Changing a nanobody against a MazG catalytic core

The starting design is a nanobody that sits across a loop and its flanking helices in the putative catalytic core of a MazG NTP pyrophosphohydrolase from Pseudomonadota. All structures and outcomes here are computed predictions, not measurements. Numbering is sequential along each chain, not an antibody scheme.

Target: MNREQYLLVCLAEECAEVAQRVSKALRFGLDEIQPGQKLTNSQRITQELNDLAAVAEMLIADKSIDGLQRGAVDAKKAKVKAFMAYSVQCGTLTPESK

Starting design: QVQLQESGGGLVQAGGSLRLSCAASGRTSDIGNMGWYRQAPGKERELVATITYRGNTYYADSVRGRFTIARDNAKNTVYLQMNSLNPEDTAVYYCNAEKLTLLPSPEDEYWGQGTQVTVSS

Structure prediction before any mutation:
């Protein structure tokens, strides 16, 4: 396994950690603190996102992958809002008053 | 530490084409994503297109299908091929480059001095 492959494994591991913390936040609440721990699930999600970003930046510095494109990020936000509106229409998402 | 120089602007009739070039010099190993923005008189600067080091492209809706962005990493140069131009494309076009980072902040960007594109009807 070379450096690039090793960092890609690390990236995949961090993606899994983010998903795990999101699952716990949905099961127990964003503000829940697991017994024996000090941080909420919300804070843990941020912690895992920092770890993910760190590995991603190592790969970007190596030019193995690129940095984010702000336009694409903004486009995804618009798509998520459109799908939220559709989910409300389908009855699976509670409408926001605001 | 990074200098961007645009060229290729000018006057063109509606329906015509232009190709912009932007050459980077200086610490070019620090450059990640590159792109083009434009600013018409009295309007805010708006995104036209961006391209990553590895070739992923993004286009504003107003230019999608008419403009093509490309880059030559060996020459540290980004190009914008502008086809089917209309008068609404009239603007100063600015080359942009970002530092190699996941999420660049405004201080992580480099800008050219701009090149005028004028499309007559």

The binder's CDR2 follows the target loop, K63 to Q69, hydrogen bonding to D66 and Q69, and reaches helical G71, A72 and A75. CDR3 lies against target A53, E57, I60 and L68, while CDR1's N33 bonds to the loop's backbone. Each variant changes the template, the best binder so far, initially this one.

Problem: What happens to binding in the T52→V/P104→Y variant?

Solution: It likely drops sharply, and no reliable pose emerges. Valine lacks the hydroxyl T52 offers target D66, and tyrosine replaces a rigid CDR3 proline whose backbone bonds to target R70. Either could be responsible.

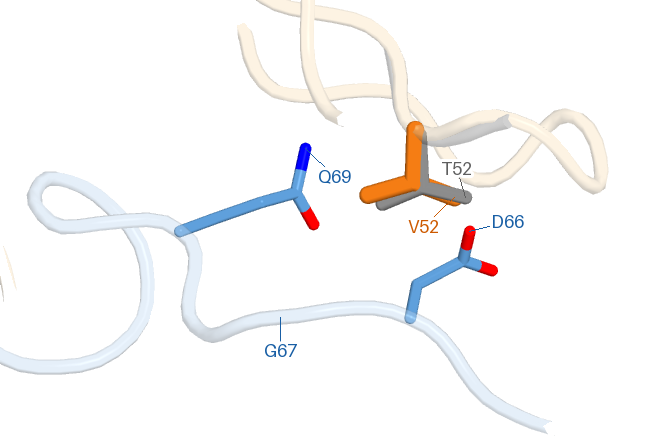
T52→V beside target D66 and Q69, with the old side chain gray, the new orange and target residues blue. Each close-up shows one of several predicted models, with close polar atoms joined by dashes; the text goes by what most predictions agree on, which may be fewer bonds.

Problem: My budget covers only variants predicted to improve binding. Does S29→D/L100→M qualify?

Solution: It doesn't; predicted binding is flat. CDR1 position 29 still only grazes target K63. Methionine keeps leucine's contact with target I60 and reaches K63, but bonds to target G67 and E57 disappear elsewhere.

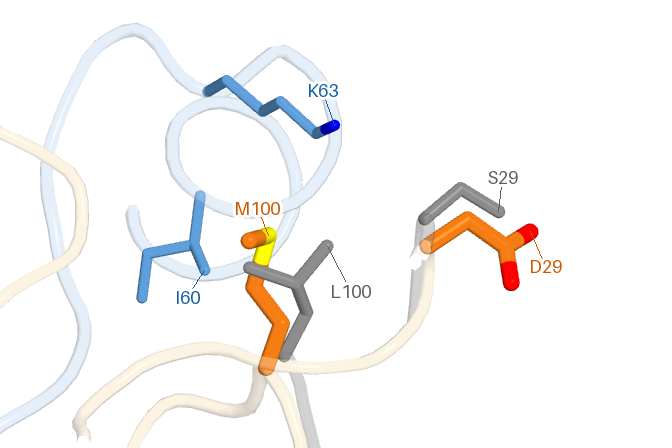
S29→D/L100→M with target I60 and K63.

Problem: Does L102→F/L103→F reduce binding to the target?

Solution: No, predicted binding holds. Both CDR3 rings keep the leucines' packing, and F102 adds target A56, though the bonds to G67 and E57 go again. This hydrophobic patch seems to tolerate extra bulk.

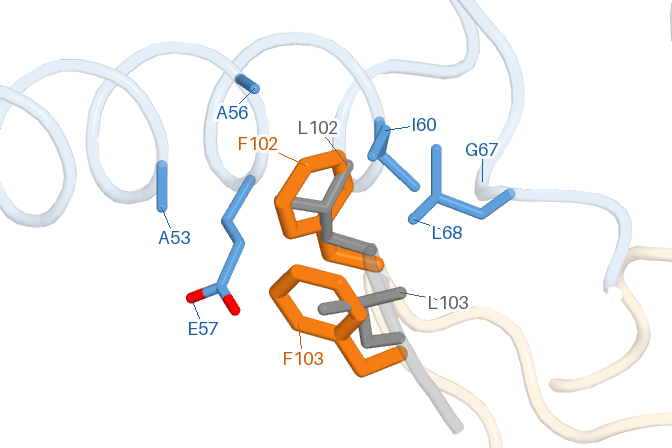
L102→F/L103→F with target A56, I60 and L68.

Problem: Would you expect I31→V/Y53→F to destabilise the complex?

Solution: Yes, likely severely; the model cannot place the binder reliably. I31 makes no lasting contact, and phenylalanine could in principle keep Y53's packing on target K63 and backbone bond to D66. The contacts don't explain this.

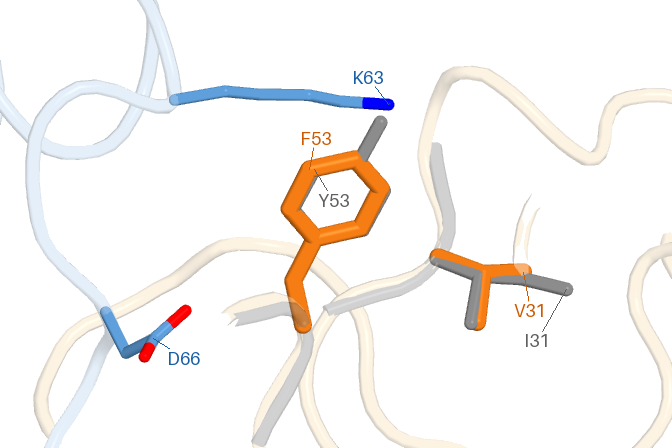
I31→V/Y53→F laid onto the template's pose, near target K63 and D66.

Problem: Would R54→Y/Y58→P tighten or loosen the grip?

Solution: Likely loosen it greatly, leaving the pose uncertain. The changes remove an arginine bonded to target K63's backbone and a ring covering target G71, A72 and A75. Proline may also distort the binder's strand.

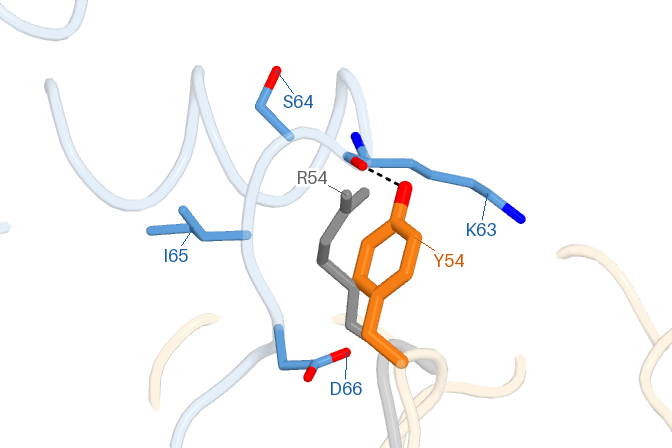
R54→Y with target K63 to D66.

Problem: If T52→I/N56→G were made, would binding suffer?

Solution: Yes, badly, by prediction, with no dependable pose. Isoleucine cannot hydrogen bond to target D66, and glycine may loosen the CDR2 turn where N56's backbone meets target Q69.

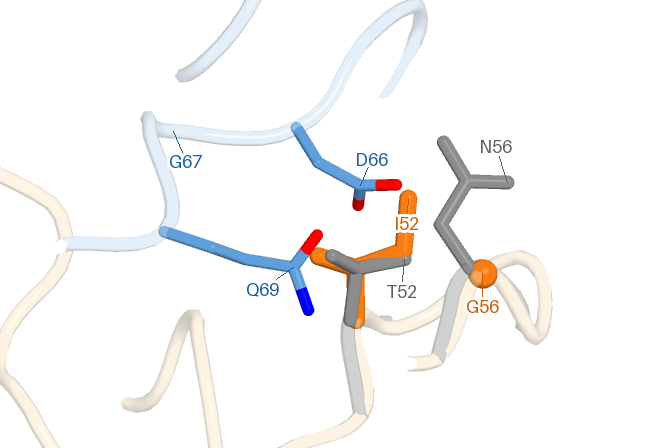
T52→I/N56→G laid onto the template's pose, near target D66 and Q69.

Problem: What happens to binding with E98→L/T101→S?

Solution: It likely goes down, and the pose is unresolved. In the template, E98 only brushes target L68, and T101 bonds to target E57. Serine retains a hydroxyl, so the cause is unclear.

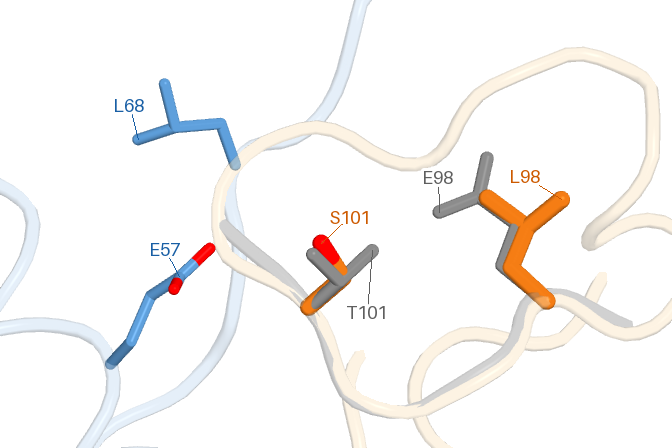
E98→L/T101→S with target E57 and L68.

Problem: Does T50→D/R54→S earn a place in my budget?

Solution: No, predicted binding is level. Aspartate preserves the bond to target Q69. Serine gives up arginine's reach to target K63 but bonds to D66, perhaps compensating, while binder N33 and Y53 each lose a bond.

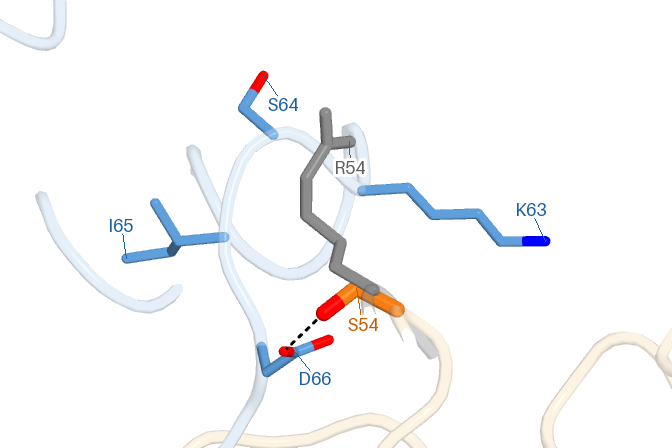
R54→S with target K63 to D66.

Problem: Does I51→N/T52→V reduce binding?

Solution: Yes, it is predicted to, and no trustworthy pose remains. I51 hardly meets the target, so asparagine may instead disturb the binder's core. Valine again removes the hydroxyl facing target D66.

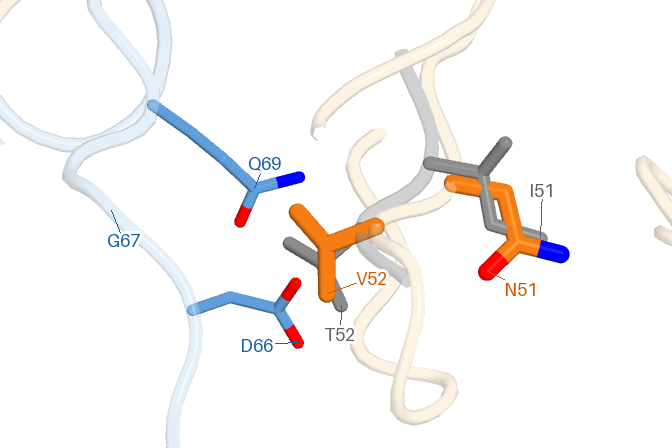
I51→N/T52→V with target D66 and Q69.

Problem: Would you expect S29→V/Y58→F to destabilise the complex?

Solution: No, it is likely stabilised, and this becomes the template. V29 remains marginal to target K63. F58 loses tyrosine's bond to target G71 but still covers G71, A72 and A75, whose small residues plausibly suit a flat, nonpolar ring. The contacts don't reveal which change helps.

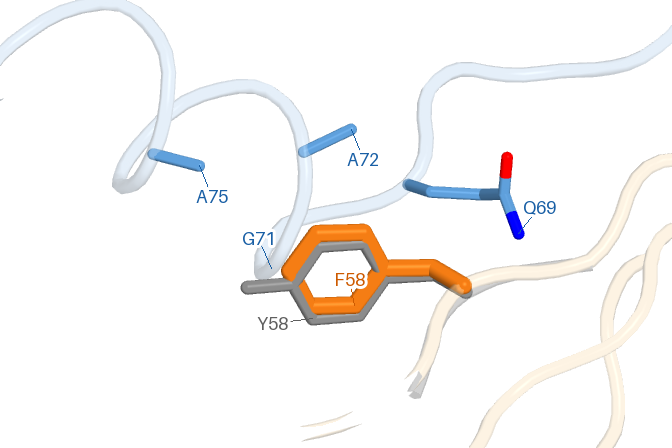
Y58→F with target G71, A72 and A75.

Problem: Would N33→T/T57→N tighten or loosen the grip?

Solution: Likely loosen it. N33's amide bonds to the backbone of target G67 and L68, and the shorter threonine apparently cannot reach. Binder position 57 stays peripheral to target Q69.

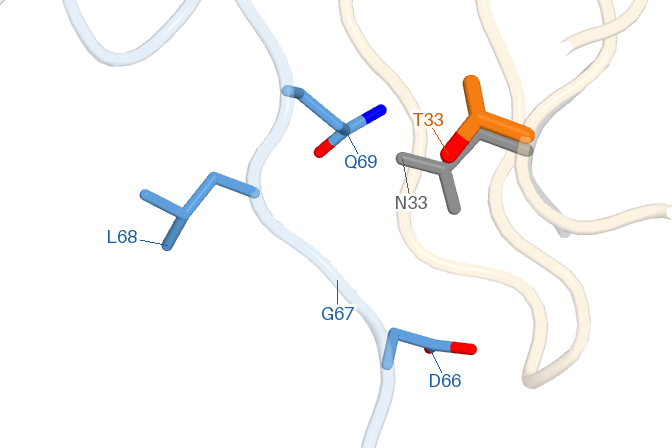
N33→T with target G67, L68 and Q69.

Problem: If L100→Y/T101→V were made, would binding suffer?

Solution: No, predicted binding improves, and both changes enter the template. Like leucine, Y100 packs against target I60 and K63, but it also hydrogen bonds to D66 and I65's backbone. That may outweigh V101's lost bond to target E57. Binder V29 gains a backbone bond to K63, while N33 releases G67.

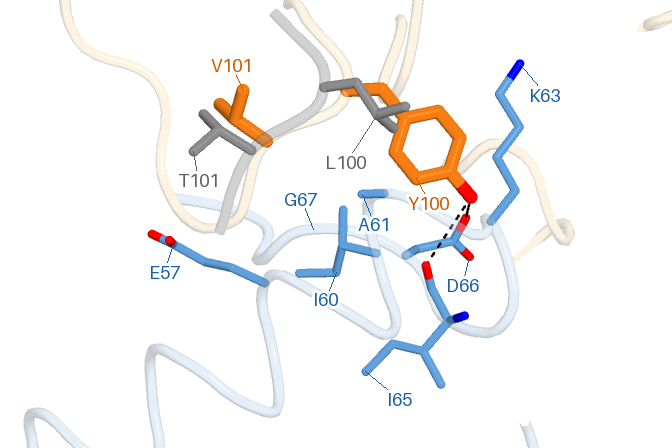
L100→Y/T101→V with target E57, I60, I65 and D66.

Problem: What happens to binding with N56→S/F58→I?

Solution: It likely falls steeply. S56 loses the backbone bond to target Q69, and branched I58 shifts toward Q69, leaving target A75 uncovered. A new salt bridge from binder D30 to target K63 evidently cannot compensate.

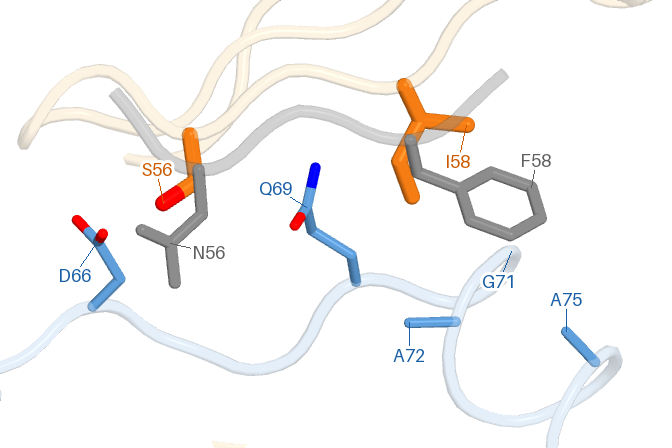
N56→S/F58→I with target Q69, G71, A72 and A75.

Problem: Is T52→S/Y100→A worth my budget?

Solution: No, predicted binding plunges and the pose becomes unreliable. Serine keeps T52's hydroxyl but not its methyl, while alanine strips away Y100's ring and hydroxyl. Both changes could undermine the hold on target D66.

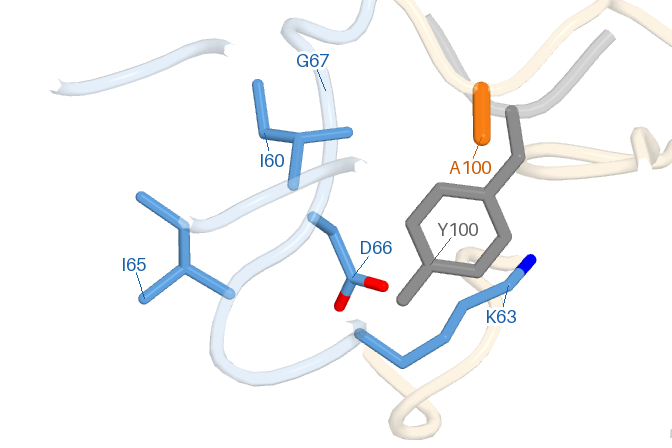
Y100→A with target I60, K63, I65 and D66.

Problem: Does R54→K/L103→Y reduce binding?

Solution: No, it increases predicted binding, giving a new template. Lysine keeps the bonds to target K63 and D66, trading one to S64 for packing along S64 and I65. L103 by now only skims target L68 and R70; tyrosine lies against both and hydrogen bonds to R70. Either change may contribute.

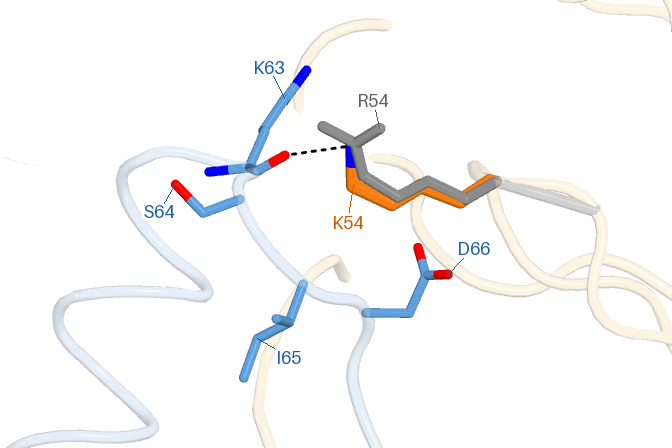
R54→K with target K63 to D66.

Problem: Would you expect T52→L/Y103→L to destabilise the complex?

Solution: Yes, likely by a lot. L52 still contacts target D66 and Q69 but cannot hydrogen bond, and L103 surrenders tyrosine's hold on target L68 and R70. Binder N33 also loses its bond to L68. Nonpolar contact alone seems insufficient.

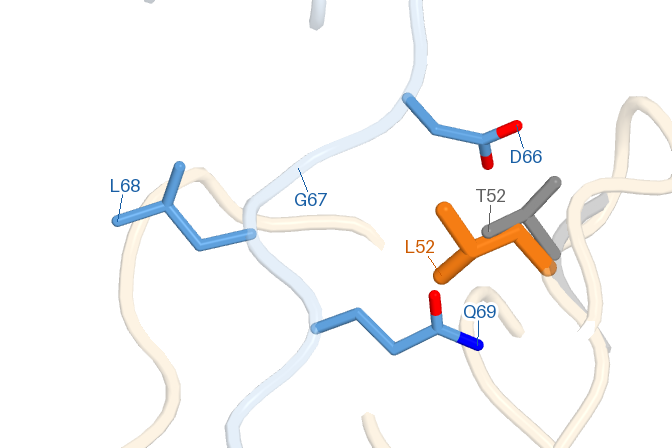
T52→L with target D66 and Q69.

Problem: Would Y53→L/F58→R tighten or loosen the grip?

Solution: Likely loosen it considerably. L53 keeps the backbone bond to target D66, but R58 retains only A72 of the ring's footprint, and binder T50 lets go of target Q69. A flexible, charged chain probably fits this nonpolar patch poorly.

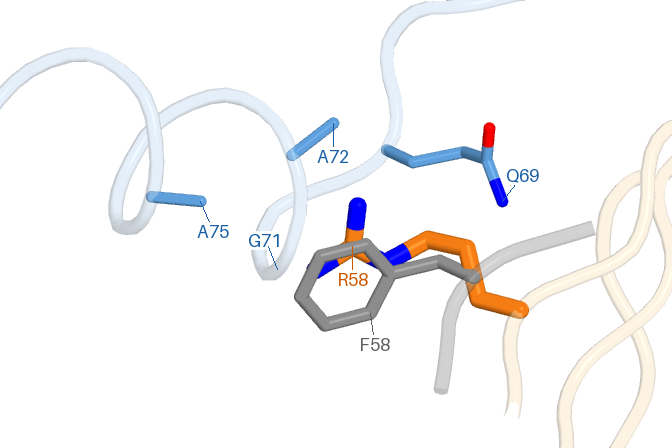
F58→R with target G71, A72 and A75.

Problem: If Y53→N/K54→T were made, would binding suffer?

Solution: Yes, predicted binding suffers heavily. N53 loses its backbone bond to target D66. T54 bonds to D66 but abandons target K63, S64 and I65, and binder Y100 loses its bonds to the loop. Since serine at 54 was tolerated earlier, shortness alone is an unlikely explanation.

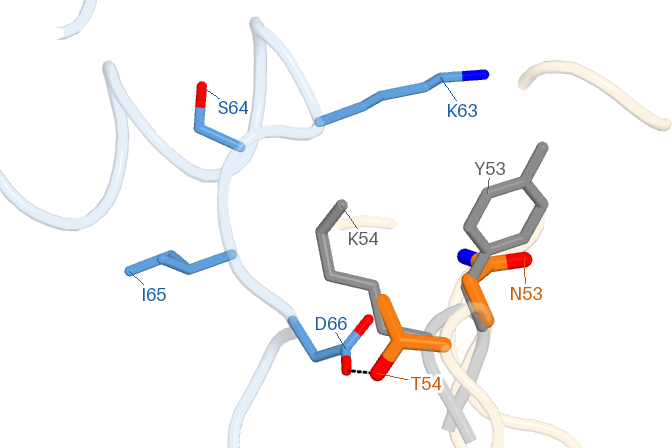
Y53→N/K54→T with target K63 to D66.

The best design carries S29→V/R54→K/Y58→F/L100→Y/T101→V/L103→Y. Its predicted binding is far better than the start's, with moderate confidence in the interface.

Final design: QVQLQESGGGLVQAGGSLRLSCAASGRTVDIGNMGWYRQAPGKERELVATITYKGNTFYADSVRGRFTIARDNAKNTVYLQMNSLNPEDTAVYYCNAEKYVLYPSPEDEYWGQGTQVTVSS

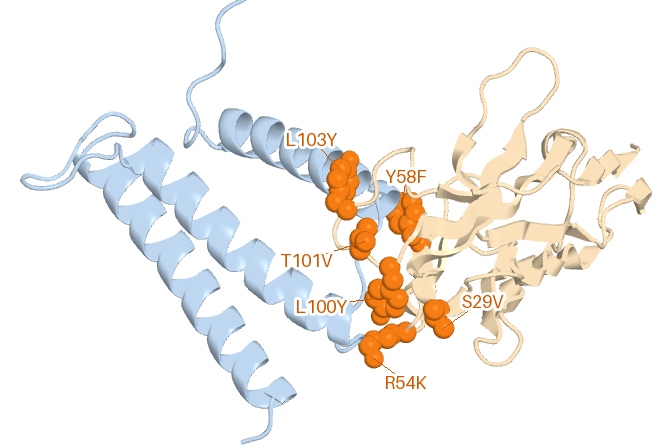
The final complex, target pale blue and binder pale orange, with side chains that differ from the start as orange spheres.

What does this target want? Changes came in pairs, so each preference is an inference. The predictions favor surrounding target D66 with hydrogen bonds, from binder T52, Y100 and the backbone of Y53 and K54. They also favor an amide at binder 33 for the loop's backbone, and T50 and N56 to hold target Q69.

Around this polar centre, they favor a nonpolar aromatic ring at binder 58 over target G71, A72 and A75, leucine or phenylalanine at 102 against target I60 and L68, and tyrosines at 100 and 103, which both pack and hydrogen bond. Binder T101's bond to target E57 appears dispensable. The predictions argue against purely hydrophobic residues at 52, non-aromatic residues at 58, shrinking Y100 to alanine, and replacing Y53 or N56.